# Mutating an antibody Fv against a SUI1 family protein

A protein surface that mixes lysines, acids and hydrophobic side chains poses a difficult chemical problem: a binder must cover the nonpolar patches while finding partners for the polar groups it buries. The target here, a translation initiation factor SUI1 family protein from Parabasalia, presented such a surface on its helices and adjoining loops. All structures and binding effects described here were predicted by computation, and none was measured.

Target sequence: MSADPFKDADLPEDPFDDKDDPTVGVISEPVNEVHIRIQQRNGKKCLTLVQGLPPKLNLKKVMQYFKKNFCCNGTIVEDDAAGRVLQLTGDQRKVIADFLINEKICRKEQVKIHGVL

Starting Fv: VH: EVQLQESGPSLVKPSQTLSLTCSVTGDSVDDGSWSWIRKFPGNKLEYMGYISFGNNRGYHPSLKSRISITRDTSKNQYYLQLNSVTTEDTATYYCASQSVGVWGAGTTVTVSS VL: DIVLTQSPATLSVTPGDSVSLSCRASQSVGTFLHWYQQKSHESPRLLIKYASLRNSGIPSRFSGSGSGTDFTLSINSVETEDFGMYFCQQYSPDLDTFGGGTKLEIK

The predicted pose of the binder on its target:
């Protein structure tokens, strides 16, 4: 019936090309980045996902802090590809970024907030 | 609810080590990040360093060779050690919670022979 | 070091006036800036965090705004208890720096 004739044609994934992104070719080690994302659930509900937190960080204590101070609930999820991921109810991106930087867990340059604020 | 109180000597001789204690009530020193800040004569503030969640430490570059910040969960205290002090280290020293932005009242330390 | 420049150095006002205090950073600190009040012989009191979020227990007459390099603390209808020193603190890079302060005094 109607296939989508507009496949993903906005893929400039190949102007130069391939897997050899020039920025990747210079990077000898991954930058240790923390990613803060929104996952929409139903209607007005969403989750905030935090990925890439330092391995030595006591995530149980961090989650206790968030529940006390940000009026939210959450859980810690282990994922084979993403590692330890914090899931928090609501849009907590701003308060989480402030926490990570204010508490000296991350520098500003390490924190990547995704989505429109 | 969180309260911090500095304690230690008010007079230290040049070349000695300044050691200060911050006693914390209303929160666990193991939860969150804790800093030392000093105010020089003339009211300039300097952030000296911190001990954070996960025991990361960061120090002001000018102090890196002679500063140490540690904590003791059993006493609910954290500490500043500043080696080889000079008269330029004369200041009021504050401990502070990064999490809630609460500071101690400060303790004045004079470095003088 | 990121230098925070506060102006004016002194601001003389009558209770009931509304005022704005400036903090300017030598390079962008995003929104990672706190505002404090310190009265004589007291510990600093956190007023505003993350440039614009009022701390718990802070009256609504205090508000913060700005991002990047220019930040403002506003006090609507100054009360007698508001006189004292106000300073900003940035926490964007590895280590924080502080502004020199603005003294708010009664005219």
């Amino acid at each position: 019936m109607s296939a989508d004739p507009f496949k993903d044609a906005d893929l400039p994934e190949d102007p130069f090309d391939d897997k050899d992104d020039p920025t990747v070719g210079v990077i000898s080690e991954p930058v240790n980045e923390v990613h803060i994302r929104i996952q929409q659930r139903n209607g007005k509900k969403c989750l905030t996902l935090v990925q890439g937190l330092p391995p030595k960080l006591n995530l149980k204590k961090v989650m206790q802090y968030f529940k006390k101070n940000f009026c939210c609930n959450g859980t810690i999820v282990e994922d084979d590809a993403a590692g330890r991921v914090l899931q928090l109810t609501g849009d907590q991106r701003k308060v989480i970024a402030d926490f990570l930087i204010n508490e000296k867990i991350c520098r500003k340059e390490q924190v990547k907030i995704h989505g429109v604020l | 609810e969180v309260q911090l109180q500095e304690s230690g000597p008010s007079l230290v001789k040049p070349s000695q080590t300044l050691s200060l204690t911050c006693s914390v009530t209303g929160d666990s020193v193991d939860d969150g990040s804790w800093s030392w800040i000093r105010k020089f004569p003339g009211n300039k503030l300097e952030y000296m360093g911190y001990i954070s969640f996960g025991n990361n430490r960061g120090y002001h570059p000018s102090l890196k060779s002679r500063i140490s910040i540690t904590r003791d969960t059993s006493k609910n205290q954290y500490y500043l050690q500043l080696n080889s002090v000079t008269t330029e280290d004369t200041a009021t020293y504050y401990c502070a919670s990064q999490s809630v932005g609460v500071w101690g009242a400060g303790t004045t330390v004079t470095v003088s022979s | 070091d990121i230098v925070l420049t506060q102006s004016p150095a002194t601001l003389s006002v009558t209770p009931g006036d509304s005022v704005s205090l400036s903090c300017r950073a030598s390079q962008s600190v995003g929104t990672f800036l706190h505002w404090y009040q310190q009265k004589s012989h007291e510990s600093p009191r956190l007023l505003i965090k993350y440039a614009s979020l009022r701390n718990s227990g802070i009256p609504s007459r205090f508000s913060g705004s700005g991002s990047g390099t220019d930040f403002t603390l506003s006090i609507n209808s100054v009360e007698t208890e508001d006189f004292g020193m106000y300073f900003c603190q940035q926490y964007s890079p590895d280590l924080d720096t502080f502004g020199g302060g603005t003294k708010l005094e009664i005219k």

The prefixes H: and L: mark the binder's heavy and light chains, and unprefixed residues belong to the target. Numbering runs sequentially along each chain rather than following an antibody scheme.

## CDR-H3 and CDR-L2

Trial 1 combined H:Q98L and H:S99R and gave a large predicted loss. In CDR-H3, H:Gln98 had hydrogen-bonded to Asn102 and H:Ser99 to Glu103, whereas the variant could not be placed reliably. Leucine lacks a polar side chain and arginine needs far more room than serine, so either could have been responsible.

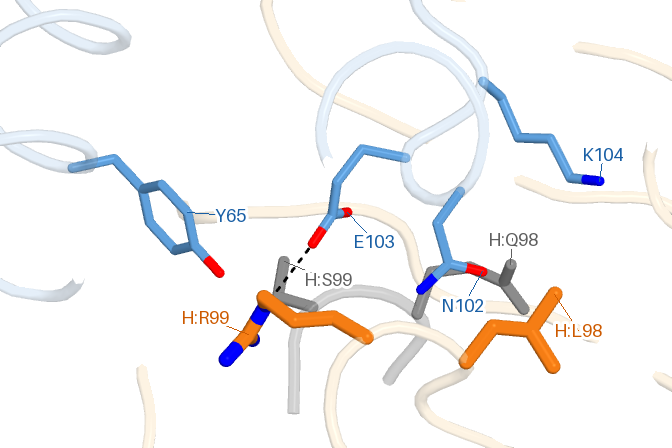
H:Q98L and H:S99R near Tyr65, Asn102, Glu103 and Lys104, with old side chains in gray, new ones in orange and target residues in blue. These views use one predicted model apiece and draw its polar contacts as dashes; the description keeps to bonds found in a majority of the models.

In trial 2, L:L53I left predicted binding essentially unchanged and was not retained. L:Leu53 in CDR-L2 had no consistent target contact, and isoleucine only grazed Val95 in a shifted pose.

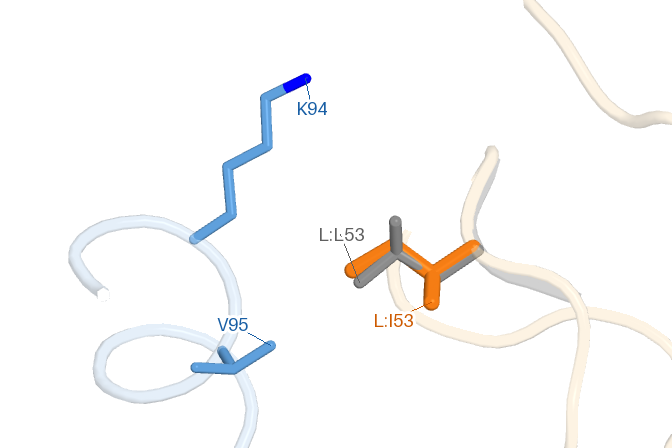
L:L53I beside Lys94 and Val95.

Trial 3, L:Y50F, produced a predicted loss. L:Tyr50 had rested against Lys94 and Asp98, and phenylalanine left the pose uncertain. The missing hydroxyl may have suited these charged neighbors, although the starting contacts showed no hydrogen bond from it.

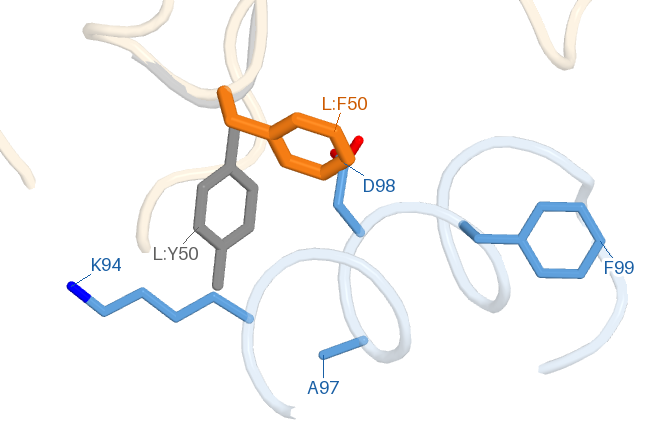
L:Y50F near Lys94, Ala97, Asp98 and Phe99.

## CDR-H1 and the light-chain rim

H:S33L, in trial 4, brought a large predicted loss. H:Ser33 of CDR-H1 had lain against Glu103 and hydrogen-bonded to it through the binder's backbone. No dependable pose emerged with leucine, whose bulk probably prevented that close approach.

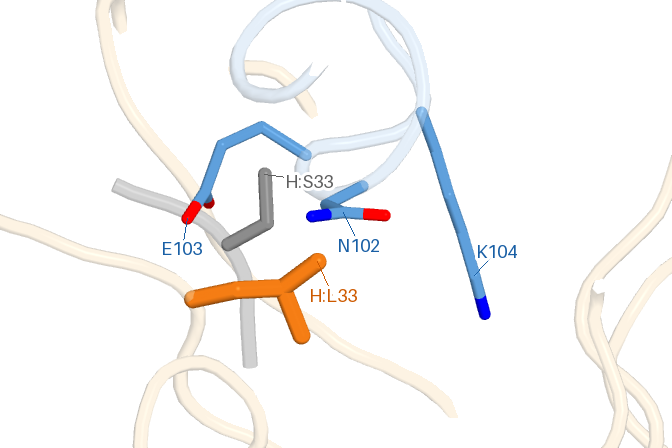
H:S33L near Asn102, Glu103 and Lys104.

Trial 5 paired L:G30Q with L:Y50V, for a predicted loss. L:Gly30 in CDR-L1 had only brushed Lys108, while valine removed the ring lying on Lys94 and Asp98. The pose was unresolved, and the two effects could not be separated.

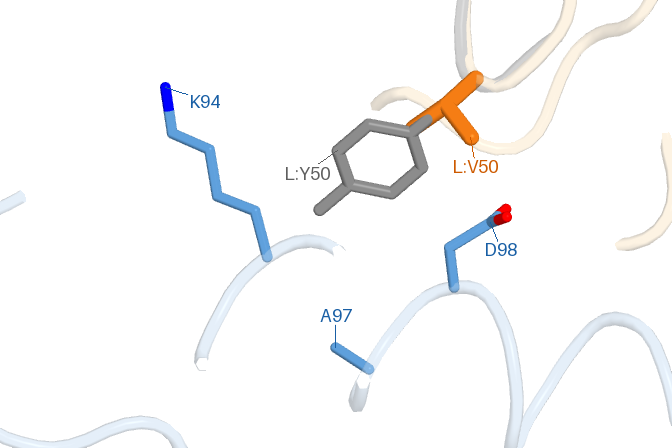
L:Y50V near Lys94, Ala97 and Asp98.

Trial 6 tested H:D30M, with no appreciable predicted change. The salt bridge from H:Asp30 to Lys61 gave way to methionine contact with Asp10, and the shifted pose also lost the L:Asp94 bridge to Arg107. Neither bridge appeared essential, but the mutation was not kept.

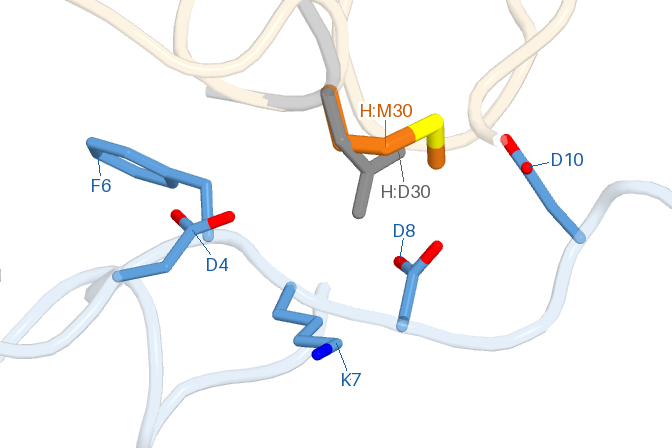
H:D30M near the target's N-terminal Phe6, Lys7, Asp8 and Asp10.

## Aromatic contacts and their neighbors

In trial 7, H:F53A with L:F32L caused a large predicted loss. H:Phe53 in CDR-H2 had covered Leu57, Phe99, Glu103 and Ile105, and L:Phe32 in CDR-L1 had contacted Ile101 and Lys108. The variant had no reliable placement. Alanine plausibly left the largely hydrophobic patch uncovered, though neither mutation was tested alone.

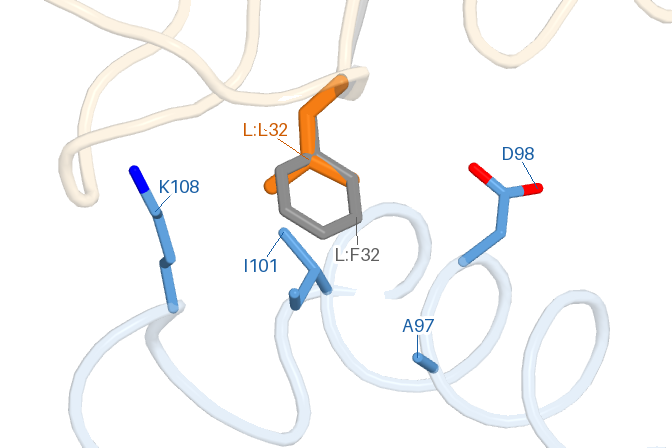
L:F32L near Ala97, Asp98, Ile101 and Lys108.

Trial 8 joined H:S33D to L:Y50S and also gave a large predicted loss. Aspartate replaced the serine beside Glu103, risking charge repulsion, while the ring against Lys94 and Asp98 was removed. With the pose uncertain, both explanations remained inferences.

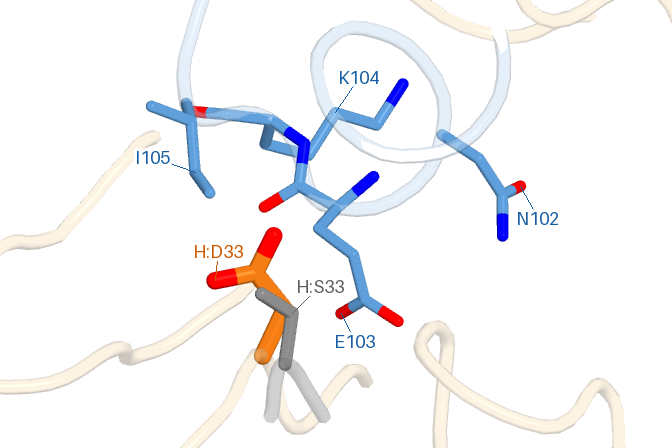
H:S33D near Asn102, Glu103, Lys104 and Ile105.

H:S52Y and H:F53Y, in trial 9, led to a large predicted loss. H:Ser52 had lightly touched Glu103 and Lys104, and no convincing pose accommodated the paired tyrosines. Crowding at position 52, or a hydroxyl pressed toward Leu57 and Ile105 from position 53, could have been the cause.

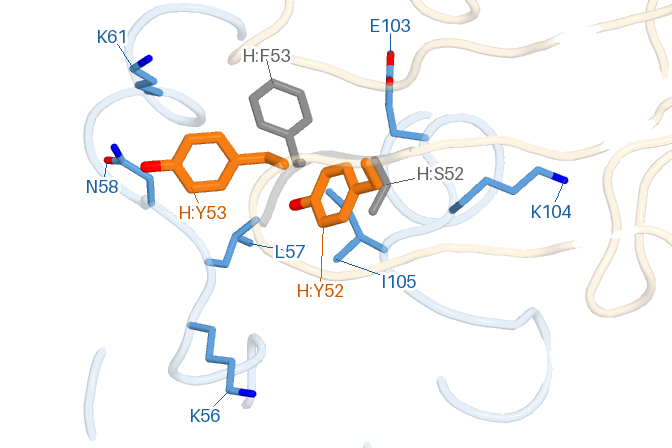
H:S52Y and H:F53Y near Leu57, Glu103, Lys104 and Ile105.

## CDR-L1 and CDR-L3

Trial 10, L:G30D, yielded a predicted gain and became the running best. Where glycine had scarcely reached Lys108, aspartate lay against it and formed a salt bridge. This charge pairing apparently outweighed the loss of the L:Asp94 bridge to Arg107 as the pose shifted.

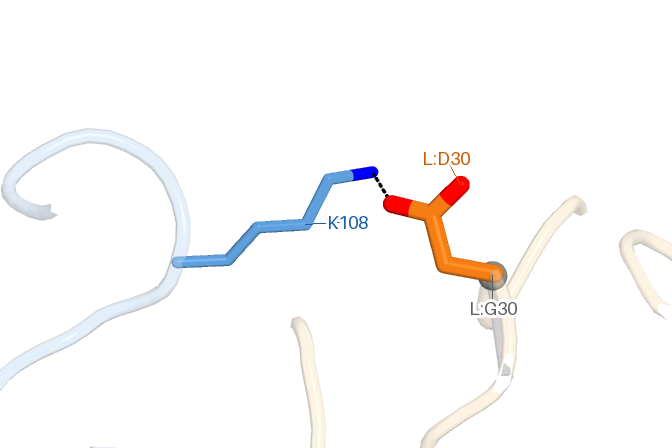
L:G30D beside Lys108.

Trial 11 added H:Q98N and L:Y91S to that design, with a large predicted loss. H:Gln98 had hydrogen-bonded to Asn102, and L:Tyr91 in CDR-L3 had contacted Asp98, Ile101 and Asn102, with a hydrogen bond to Asp98. Shortening both side chains left no trustworthy pose, perhaps because too little support remained around Asn102.

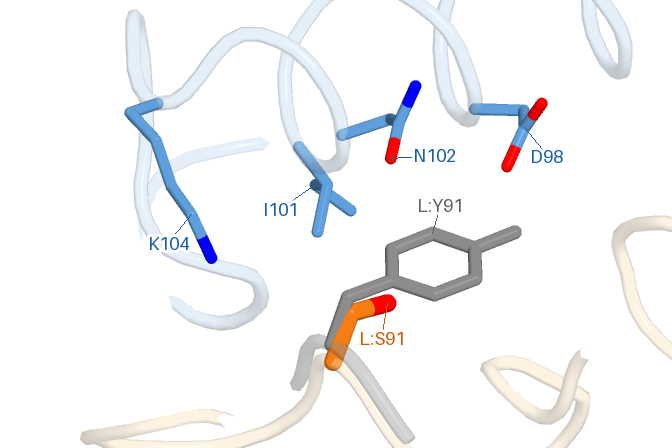
L:Y91S near Asp98, Ile101, Asn102 and Lys104.

In trial 12, H:N56R with L:Y91S gave a predicted loss. The binder adopted a different pose, in which arginine, replacing a CDR-H2 asparagine with no stable contact, hydrogen-bonded to the Ile105 backbone. L:Ser91 bonded to Asn102, but these additions apparently did not replace the tyrosine's coverage of Asp98 and Ile101.

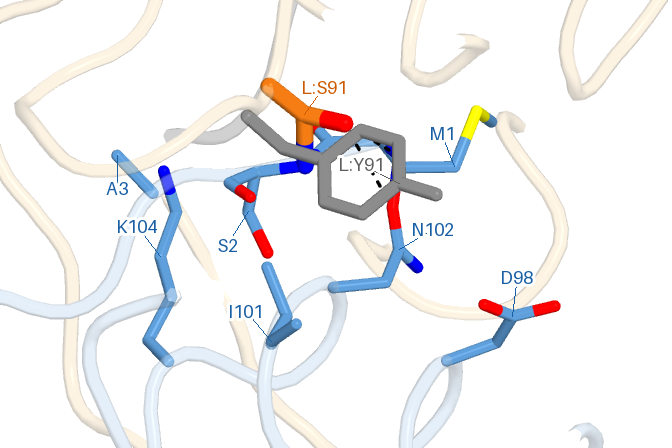
L:Y91S near Asp98, Ile101, Asn102 and the target's N-terminus.

Trial 13 combined L:F32L and L:Y91S, and the resulting predicted gain made this design the running best. L:Leu32 left Lys108, kept Ile101 and took over contact with Asp98 and Asn102, while L:Ser91 hydrogen-bonded to Asn102. In the shifted pose, H:Asp27 paired with Lys61 and L:Asp30 with Lys94. H:Ser33 moved from Glu103 to Lys104, and H:Ser99 lost its bond to Glu103.

Each mutation had previously appeared in losing combinations. Their joint gain suggested that leucine covered the surface vacated by tyrosine, although neither could be credited alone.

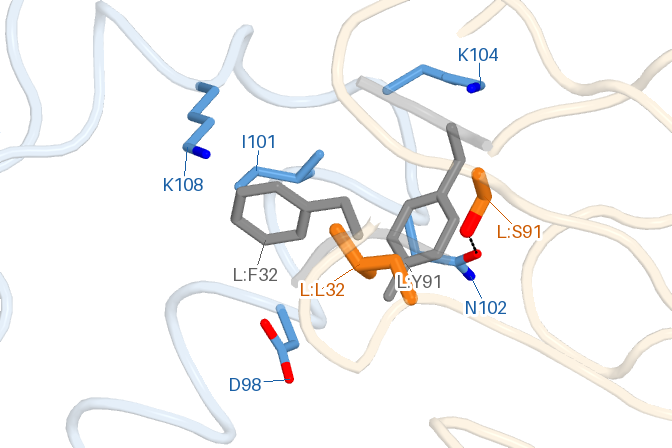
L:F32L and L:Y91S near Asp98, Ile101, Asn102, Lys104 and Lys108.

## Around Lys104 and Asp98

Trial 14 tested H:N56R alone on the running best and was neutral in the prediction. Arginine, unlike asparagine, skimmed Lys104 and Ile105. H:Ser52 gained a hydrogen bond to the Glu103 backbone and L:Asp94 one to Lys104, while H:Ser33 lost contact with Lys104. The exchange offered no net benefit and was not retained.

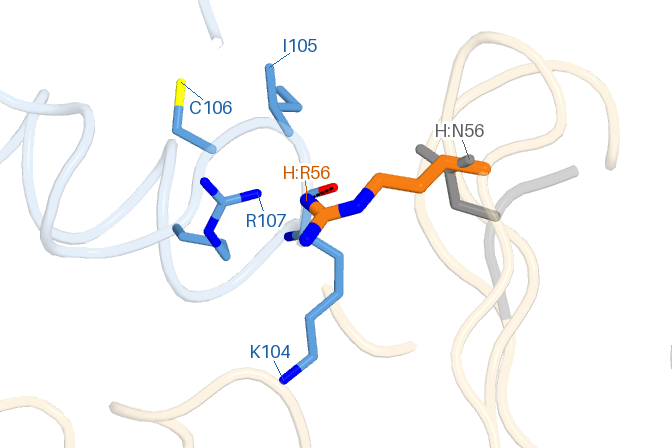
H:N56R near Lys104, Ile105, Cys106 and Arg107.

H:S99T with L:L32Y, in trial 15, produced a large predicted loss. Threonine pressed more closely than serine on Tyr65 and Glu103 and hydrogen-bonded to the latter, while tyrosine bonded to Asp98 but gave up leucine's contact with Asn102. The shifted pose lost the H:Asp27 bridge to Lys61 and contact between L:Leu53 and Phe70. The larger side chains may thus have gained local bonds at the expense of the overall fit.

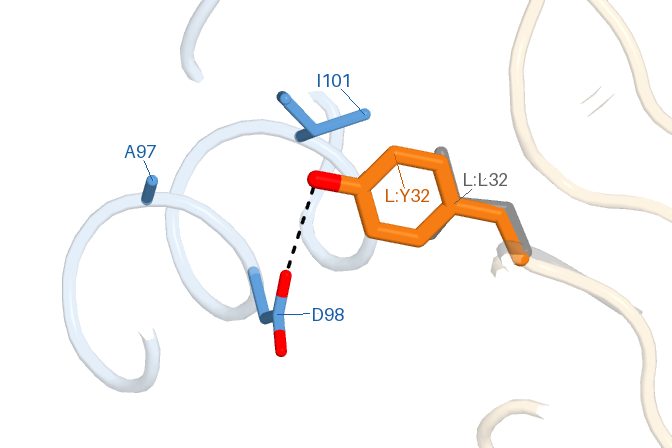
L:L32Y near Ala97, Asp98 and Ile101.

Trial 16, L:T31S, made little predicted difference and was not kept. The hydrogen bonds from L:Thr31 in CDR-L1 to Lys94 and Asp98 faded to glancing contacts. As the pose shifted, H:Asp31 reached Asn58 and H:Ser33 traded Lys104 for Glu103, possibly compensating.

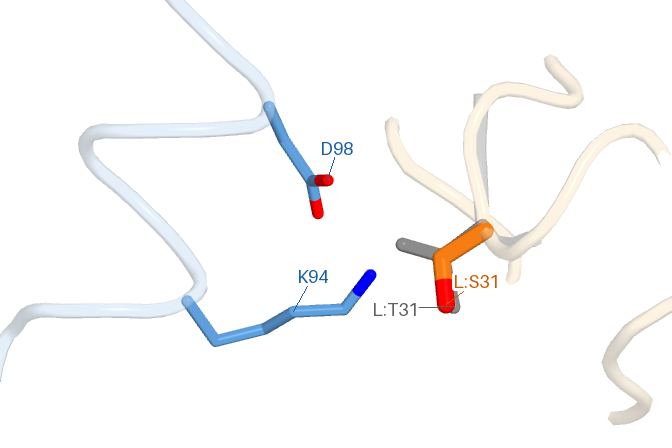
L:T31S beside Lys94 and Asp98.

## The assembled interface

The best design overall came from trial 13 and carried L:G30D, L:F32L and L:Y91S. It showed a large predicted gain over the start, with moderate confidence in the modelled interface.

Final Fv: VH: EVQLQESGPSLVKPSQTLSLTCSVTGDSVDDGSWSWIRKFPGNKLEYMGYISFGNNRGYHPSLKSRISITRDTSKNQYYLQLNSVTTEDTATYYCASQSVGVWGAGTTVTVSS VL: DIVLTQSPATLSVTPGDSVSLSCRASQSVDTLLHWYQQKSHESPRLLIKYASLRNSGIPSRFSGSGSGTDFTLSINSVETEDFGMYFCQQSSPDLDTFGGGTKLEIK

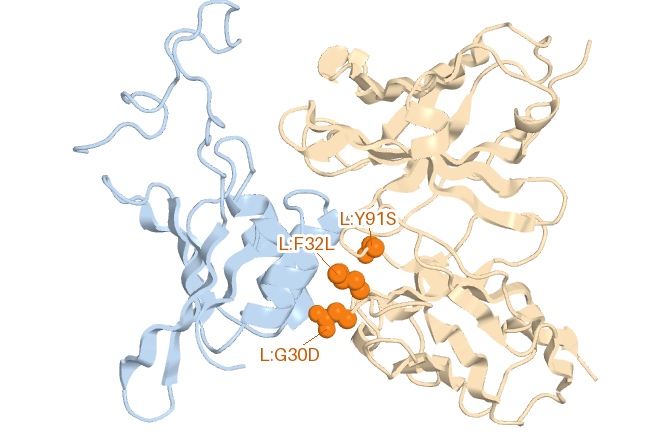
The final complex, with the target in pale blue, the binder in pale orange and side chains that differ from the start as orange spheres.

The predictions favored a close, partly polar fit around Asp98, Ile101 and Asn102. Leucine at L:32 together with serine at L:91 suited this surface, while L:His34, L:Tyr50 and H:Gln98 supplied further hydrogen bonds to Asn102. They also favored acids facing the surrounding lysines: L:Asp30 at Lys94, despite nearby Asp98, along with H:Asp27 at Lys61 and L:Asp96 at Lys104. Hydrophobic cover came from H:Phe53 on Leu57 and Ile105 and from L:Leu53 on Phe70.

The predictions argued against bulk or negative charge at H:33 and against replacing L:Tyr50. Enlarging H:Ser52 or H:Ser99, or replacing H:Phe53 or H:Gln98, was also disfavored, though only in paired mutations. Shrinking L:Tyr91 was favored only alongside leucine at L:32, and extra hydrogen bonds did not by themselves improve predicted binding.